The target is the DUF952 domain-containing protein from Pseudoalteromonas phenolica.

Target sequence: MKSAIYLILPRTQVADVLAQPFYITPSIESEGFIHACSELQIDYVVARFYEDKGPLALLKVDPDLITAEVKYEGATNNPELGLFPHIYGPLNTSAVVEVSELKYQ

Starting nanobody (VHH), numbered sequentially along the chain: EVQLLESGGGEVQPGGSLRLSCAASGFTFSDHAMSWYRQAPGKQREWVSTILKDGTTWYAESVKGRFTISRDNAKNTLYLQMSSLRAEDTAVYYCAKFKDTDDEWGAGAEFYWGQGTLVTVKP

Predicted complex (target, then binder):
Amino acid sequence: MKSAIYLILPRTQVADVLAQPFYITPSIESEGFIHACSELQIDYVVARFYEDKGPLALLKVDPDLITAEVKYEGATNNPELGLFPHIYGPLNTSAVVEVSELKYQ
Amino acid sequence: EVQLLESGGGEVQPGGSLRLSCAASGFTFSDHAMSWYRQAPGKQREWVSTILKDGTTWYAESVKGRFTISRDNAKNTLYLQMSSLRAEDTAVYYCAKFKDTDDEWGAGAEFYWGQGTLVTVKP
Repeated sequence: MKSAIYLILPRTQVADVLAQPFYITPSIESEGFIHACSELQIDYVVARFYEDKGPLALLKVDPDLITAEVKYEGATNNPELGLFPHIYGPLNTSAVVEVSELKYQ
Repeated sequence: EVQLLESGGGEVQPGGSLRLSCAASGFTFSDHAMSWYRQAPGKQREWVSTILKDGTTWYAESVKGRFTISRDNAKNTLYLQMSSLRAEDTAVYYCAKFKDTDDEWGAGAEFYWGQGTLVTVKP
């Protein structure tokens, strides 16, 4: 597996999301893609976007199984974080290979 | 306030065609992505297709090549042209709009739903 891609969402949503064959987000509406992150980017994303969002889960996604186009783009001012994976279209949930709990939420 | 009203469902023979409509009100239709979902008896609701405000479209693999999503912004109406219908397409079809959110990452998407229109493809 190439480097895994991670999605972050509230734990209460995991079962419903995984029960459907495709997952979409409002960022498809506003930006044309689903936001995702690499393992090194998880802590940054949680702190920046998910503070006080209750208990969270990580969905580990195998990029070789994603049917939509994945582009690495966008960056912070911290070059060690690298570019962010963006999924240009609905995510096939069959690409999710692991679900885990974020322990700081 | 957001209202979505589907119509155009009915019974059809295998290989037949139907056109579904969704009349939208309570929001600026042309500013939003619109989606179709469907729910077959005993199954969870599944995504069918999405169209963005710029006309970009995506389709579930099971309907690609057979279904065409479109919109008429002057009439605040979303459409789904279905062709080559199969028994597996039997479902209640729902029009959907994302609820507004200020979350840039958009996790936890929620939708406004219509009440649905039934499509039955005869065996």

All structures and binding outcomes here are computed predictions, not measurements.

## Mutant 1

Asp31→Glu + Trp58→Val gives a poorer predicted binder than the starting design, which remains the running best. Binder Trp58, in CDR2, lies against target Ile28, Tyr88, Gly89 and Pro90, while Asp31 in CDR1 only grazes target Glu29. The mutant cannot be placed reliably on the target. Valine may be too small for the patch that tryptophan covers, though neither replacement is tested alone.

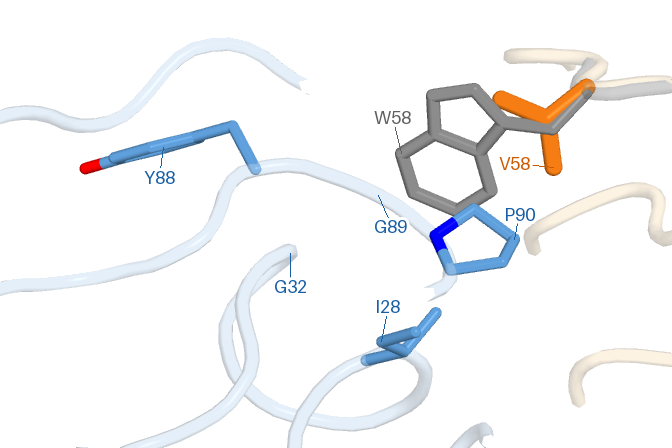
Trp58→Val overlaid on the earlier pose near target Ile28, Tyr88 and Pro90, with the old side chain gray, the new one orange and target residues blue. Here and below, any dashes link polar atoms that lie close in one sampled model; the description keeps to bonds found in a majority of the models.

## Mutant 2

With Trp58→Tyr + Trp105→Glu, the nanobody is a far poorer predicted binder. Its CDR3 residue Trp105 normally occupies a largely hydrophobic pocket formed by target His35, Ala36, Val45, Phe49, Tyr50 and Phe84. No dependable binding geometry emerges for the mutant. Burying a carboxylate there is probably costly, and the smaller ring at 58 may add to the loss.

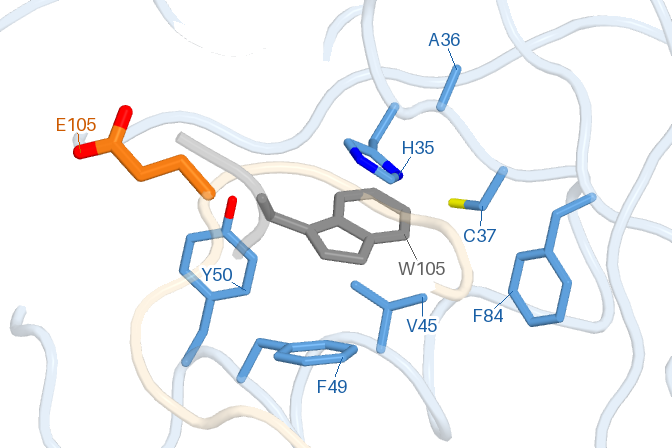
Trp105→Glu with target His35, Val45, Phe49, Tyr50 and Phe84.

## Mutant 3

Ala33→Tyr + Ala107→Ile makes a much poorer predicted binder. Binder Ala33, in CDR1, rests against target Glu29 and hydrogen-bonds to it through the backbone; Ala107, in CDR3, touches target Tyr50. The mutant's placement is uncertain. Both replacements add bulk at existing contacts, so crowding, perhaps around Glu29, is a plausible cause.

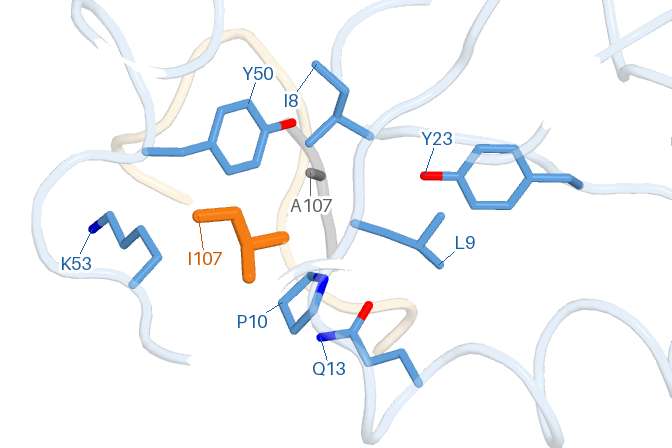
Ala107→Ile with target Pro10, Tyr23 and Tyr50.

## Mutant 4

Gly108→Leu + Ala109→Gln, both in CDR3, yields a better predicted binder and becomes the running best. Position 108 trades a backbone hydrogen bond to target Gln13 for nonpolar contact with Pro10. Position 109 leaves target Pro26 and hydrogen-bonds to the backbone of Ile24.

Nearby, binder Glu104 gains a salt bridge to target Arg48, and binder Gly106 gains hydrogen bonds to target Ser27, while some packing against target Pro26, Glu29 and Tyr88 is lost. The benefit may come from how the whole loop settles.

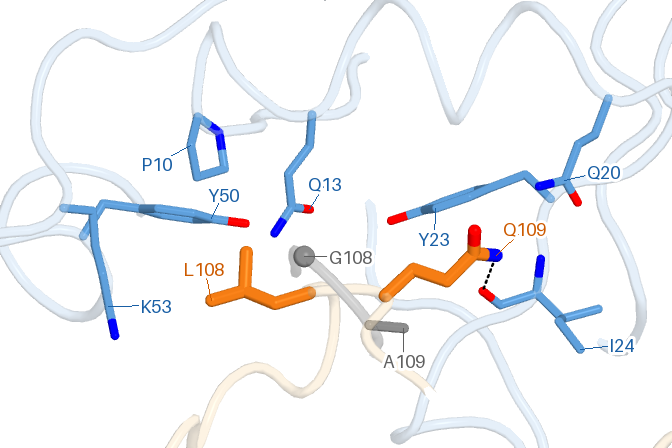
Gly108→Leu + Ala109→Gln with target Pro10, Gln13, Tyr23 and Ile24.

## Mutant 5

His32→Lys + Thr50→Met produces a better predicted binder, and both replacements carry forward. In CDR2, Thr50 hardly reaches target Ile24, whereas the longer, nonpolar methionine meets both Ile24 and Ile28. In CDR1, Lys32 gives up histidine's hydrogen bond to target Glu29, although binder Phe98 regains contact with that residue. Covering the two isoleucines likely outweighs the lost bond.

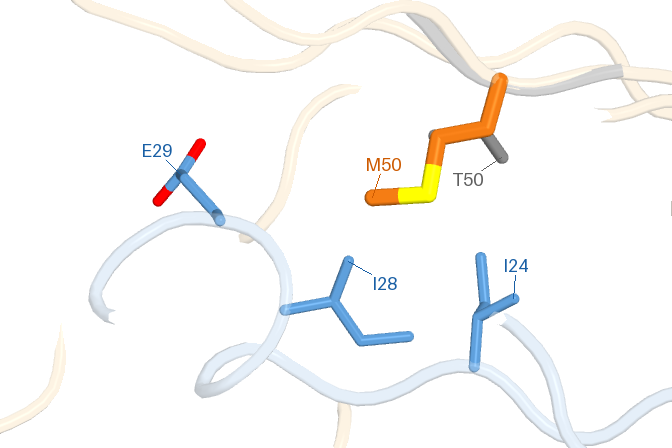
Thr50→Met with target Ile24, Ile28 and Glu29.

## Mutant 6

The combination Trp58→Met + Trp105→Tyr + Ala107→Leu is a better predicted binder and takes over as the running best. Binder Leu107 keeps a backbone hydrogen bond to target Tyr23 and adds contact with Leu9, Thr25 and His35. Binder Tyr105 holds an aromatic ring in the pocket, though it no longer reaches target Ala36 or Phe84. Binder Met58 retains target Ile28 and Pro90 but loses Gly89.

Binder Gln109 also gains a hydrogen bond to target Gln20. The new CDR3 contacts may offset the smaller side chains at 58 and 105, but the three effects cannot be separated.

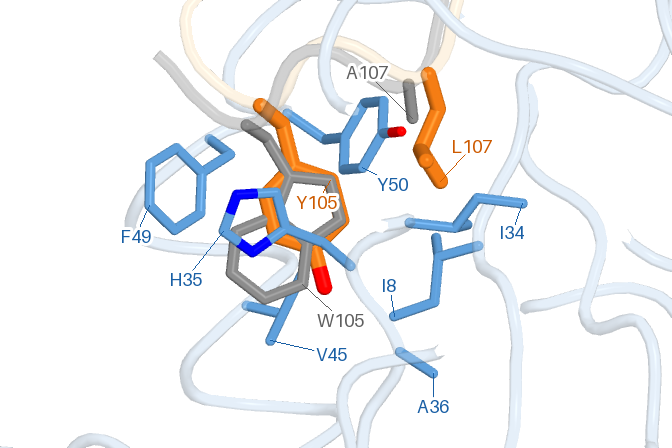
Trp105→Tyr + Ala107→Leu with target His35, Val45, Phe49 and Tyr50.

## Mutant 7

Phe98→Asp + Leu108→Ile results in a far poorer predicted binder. In the running best, CDR3's Phe98 covers target Ile24, Thr25, Pro26 and Glu29, and binder Leu108 touches target Pro10. The mutant has no well-defined position on the target. Aspartate removes a broad nonpolar face and would bring negative charge near Glu29, which could explain the drop.

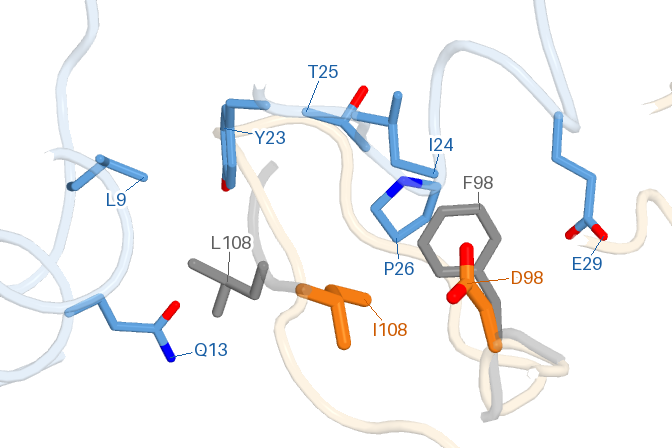
Phe98→Asp + Leu108→Ile overlaid on the earlier pose, with target Gln13, Ile24, Pro26 and Glu29.

## Mutant 8

After Met50→Asn + Tyr105→Ser, the design is a much poorer predicted binder. Binder Met50 had contacted target Ile24, Ile28 and Glu29, and Tyr105 had sat among target His35, Val45, Phe49 and Tyr50. The new complex is too uncertain to inspect, but short polar side chains presumably leave both hydrophobic patches poorly covered.

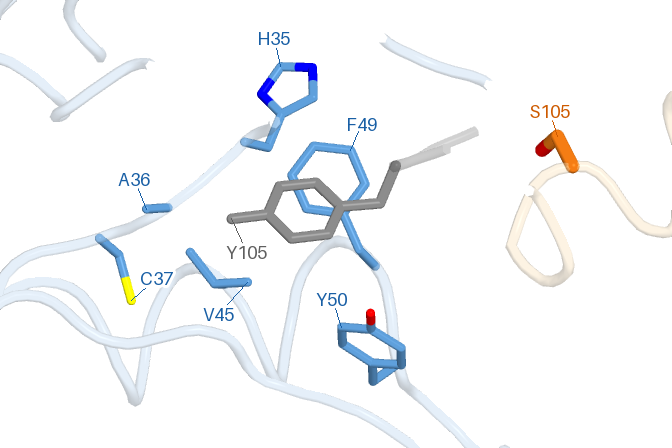
Tyr105→Ser overlaid on the earlier pose, with target His35, Val45, Phe49 and Tyr50.

## Mutant 9

Met58→Trp + Gln109→Ala restores two starting residues and gives a better predicted binder, the new running best. Binder Trp58 spreads over target Ile28, Gly32, Tyr88, Gly89 and Pro90 and hydrogen-bonds to the Tyr88 backbone. Binder Ala109 loses glutamine's bond to target Gln20 but nestles against Ile24, Thr25 and Pro26, pairing backbone to backbone with Ile24. Either replacement could supply the gain.

The pose also shifts. Binder Leu107 now touches target Pro10, while Leu108 lies against target Val17 and Tyr23 with a backbone hydrogen bond to Gln13.

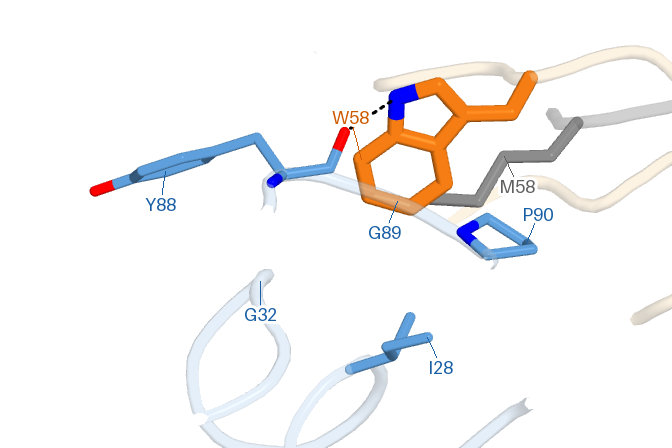
Met58→Trp with target Ile28, Gly32, Tyr88, Gly89 and Pro90.

## Mutant 10

Leu52→Val + Leu107→Asp + Leu108→Arg is a far poorer predicted binder. The shorter Val52 in CDR2 scarcely reaches target Ile28, and binder Asp107 loses target Pro10. Binder Arg108 forms a salt bridge with target Asp16 but gives up the Tyr23 contact and the hydrogen bond to Gln13. The new charge pair apparently cannot repay these losses.

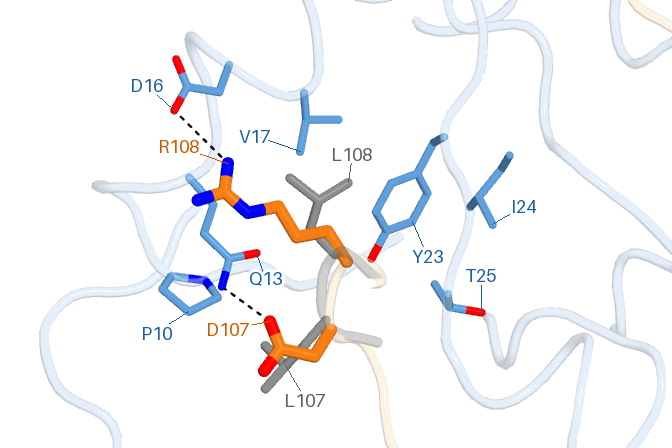
Leu107→Asp + Leu108→Arg with target Pro10, Gln13, Asp16 and Val17.

## Mutant 11

Lys32→His + Leu107→Ala leaves predicted binding about the same, so the running best stands. Binder His32 recovers its hydrogen bond to target Glu29, while Ala107 loses contact with target Pro10. The two effects may cancel, or both may be small.

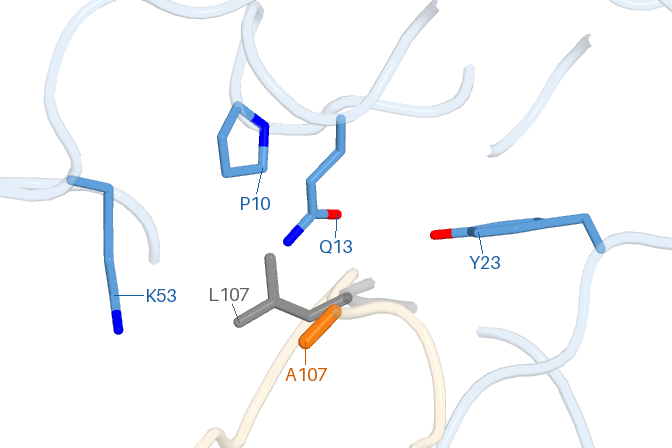
Leu107→Ala with target Pro10, Gln13 and Tyr23.

## Mutant 12

Introducing Phe98→Trp + Leu107→Val + Leu108→Ile makes a much poorer predicted binder. Binder Trp98 keeps phenylalanine's contacts and adds target Thr25. However, Val107 loses target Pro10, Ile108 loses target Tyr23, and binder Gly106 no longer hydrogen-bonds to Tyr23. Adjacent β-branched residues may constrain the loop unfavorably, although a cost from the larger ring cannot be excluded.

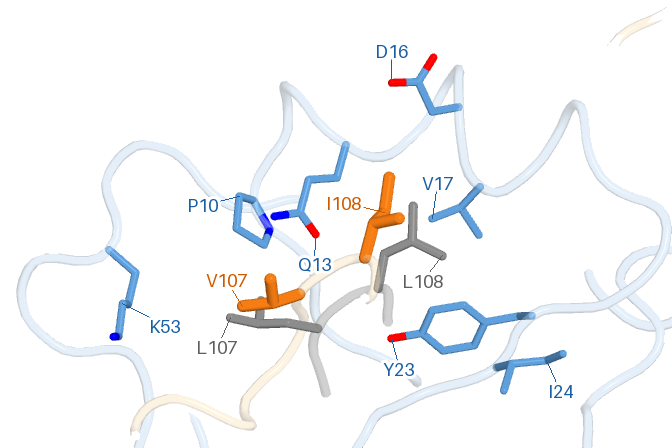
Leu107→Val + Leu108→Ile with target Pro10, Gln13, Val17 and Tyr23.

## Mutant 13

Thr101→Ala + Leu107→Asn, both in CDR3, gives a far poorer predicted binder. Position 101 still touches target Pro26, and Asn107 exchanges contact with target Pro10 for hydrogen bonds to Tyr23 and the His35 backbone. Binder Glu104 gains a salt bridge to target Arg48, but Trp58 parts from target Tyr88 and Gly106 loses its bond to target Tyr23. The added polar contacts seem to come at the expense of fit elsewhere.

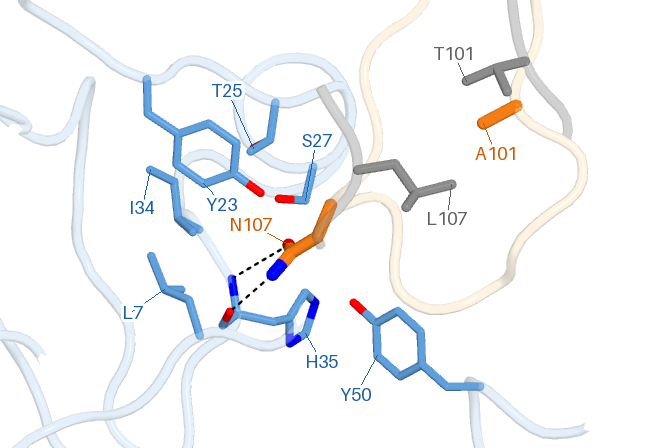
Thr101→Ala + Leu107→Asn with target Tyr23, Thr25 and His35.

## Mutant 14

The reversions Met50→Thr + Leu108→Gly leave a much poorer predicted binder. Binder Thr50 loses target Ile28 and only brushes Ile24. Binder Gly108 gives up packing against target Val17 and Tyr23 and the bond to Gln13, and binder Trp58 loses target Tyr88. This suggests that the two nonpolar side chains matter, without showing which matters more.

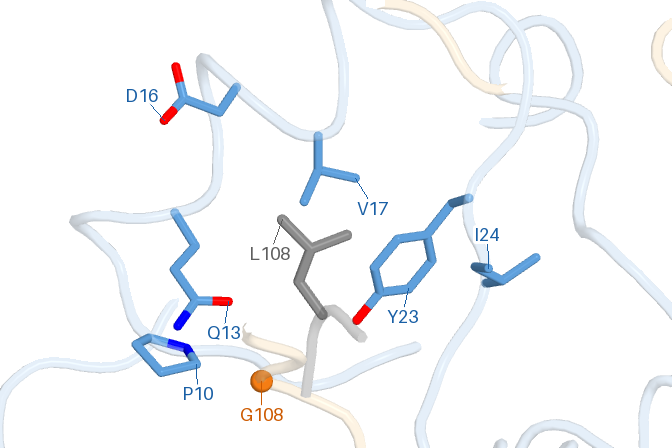
Leu108→Gly with target Gln13, Val17 and Tyr23.

## Mutant 15

With Leu52→Tyr + Asp103→Tyr, the design is a far poorer predicted binder. Binder Tyr52 hydrogen-bonds to the backbones of target Glu29 and Gly32, but binder positions 50, 52 and 58 all lose target Ile28. In CDR3, Tyr103 forfeits aspartate's salt bridge to target Lys53 and finds no lasting partner. Both the uncovered isoleucine and the broken charge pair may contribute.

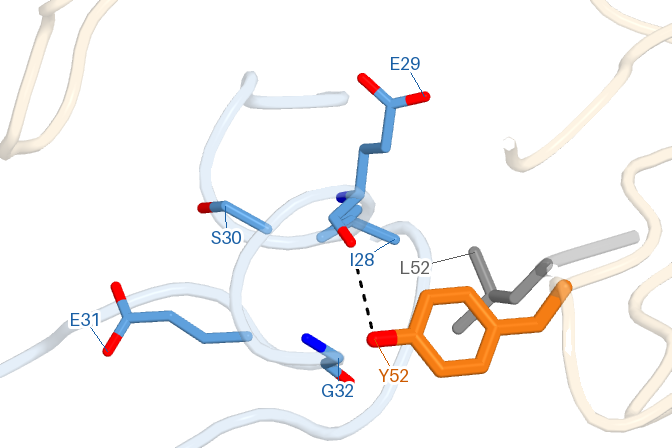
Leu52→Tyr with target Ile28, Glu29 and Gly32.

## Mutant 16

Phe98→Glu + Tyr105→Ile yields a much poorer predicted binder. Binder Glu98 replaces a ring lying over target Ile24, Pro26 and Glu29 with a negative charge close to Glu29, where repulsion is likely. Binder Ile105 keeps target His35 and Phe49 but misses Tyr50, and binder Met50 loses target Ile24.

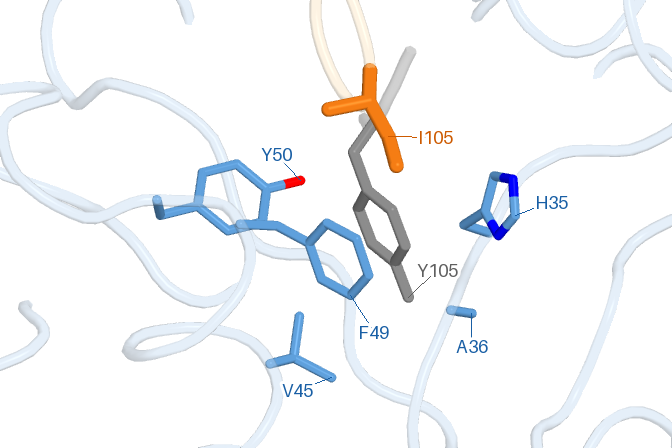
Tyr105→Ile with target His35, Phe49 and Tyr50.

## Mutant 17

Met50→Thr + Trp58→Phe + Leu107→Ala is a poorer predicted binder. Binder Thr50 makes no consistent contact with the target. Binder Phe58 still covers target Tyr88, Gly89 and Pro90, but loses Ile28 and Gly32 and lacks the indole NH for a hydrogen bond. Binder Ala107 swaps target Pro10 for a backbone bond to Tyr23. Thinner coverage of target Ile24 and Ile28 is a likely cost.

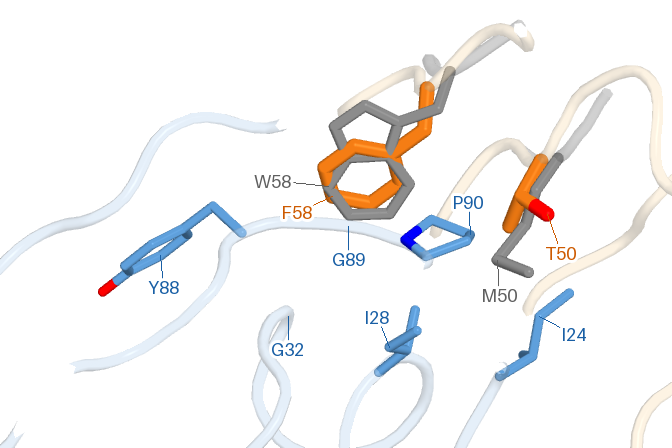
Met50→Thr + Trp58→Phe with target Ile24, Ile28, Tyr88 and Pro90.

## The overall best

Mutant 9 is the overall best, a far better predicted binder than the start, with a confidently modelled interface. Its net replacements are His32→Lys + Thr50→Met + Trp105→Tyr + Ala107→Leu + Gly108→Leu.

Final sequence: EVQLLESGGGEVQPGGSLRLSCAASGFTFSDKAMSWYRQAPGKQREWVSMILKDGTTWYAESVKGRFTISRDNAKNTLYLQMSSLRAEDTAVYYCAKFKDTDDEYGLLAEFYWGQGTLVTVKP

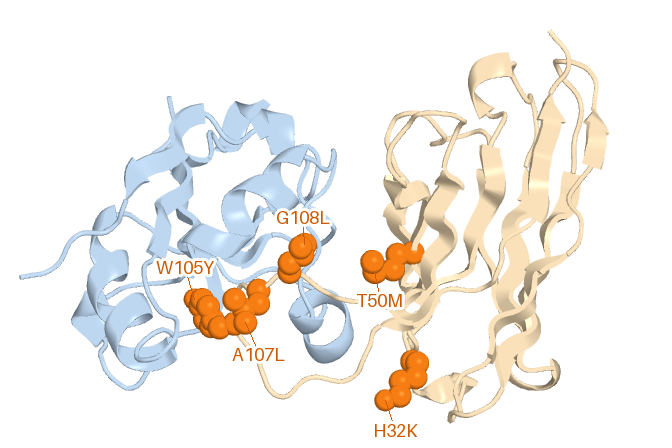
The final complex, with the target pale blue, the binder pale orange and side chains that differ from the start as orange spheres.

## What the predictions favor

The predictions favor nonpolar coverage of target Ile24, Pro26 and Ile28, supplied by binder Met50, Leu52 and Phe98. In the final setting they favor tryptophan at binder position 58, spanning target Ile28 and the Tyr88–Pro90 loop. Framework Trp47 adds contact with target Phe22, Ile24 and Pro90.

In CDR3, they favor an aromatic residue at 105 against target His35, Phe49 and Tyr50, and leucine at 108 against target Val17 and Tyr23. Backbone hydrogen bonds from binder positions 106, 108 and 109 tie the loop to target Tyr23, Gln13 and Ile24, and binder Asp103 pairs with target Lys53. Positions 32 and 107 allow some latitude, since histidine with alanine does about as well as lysine with leucine.

Because the replacements come in groups, the cautions are inferences. The predictions disfavor acidic residues at binder position 98, non-aromatic residues at 105, short polar residues at 50, tyrosine at 33 or 52, and polar or β-branched residues at 107 and 108. They also weigh against adding a hydrogen bond or salt bridge at the price of uncovering target Ile28.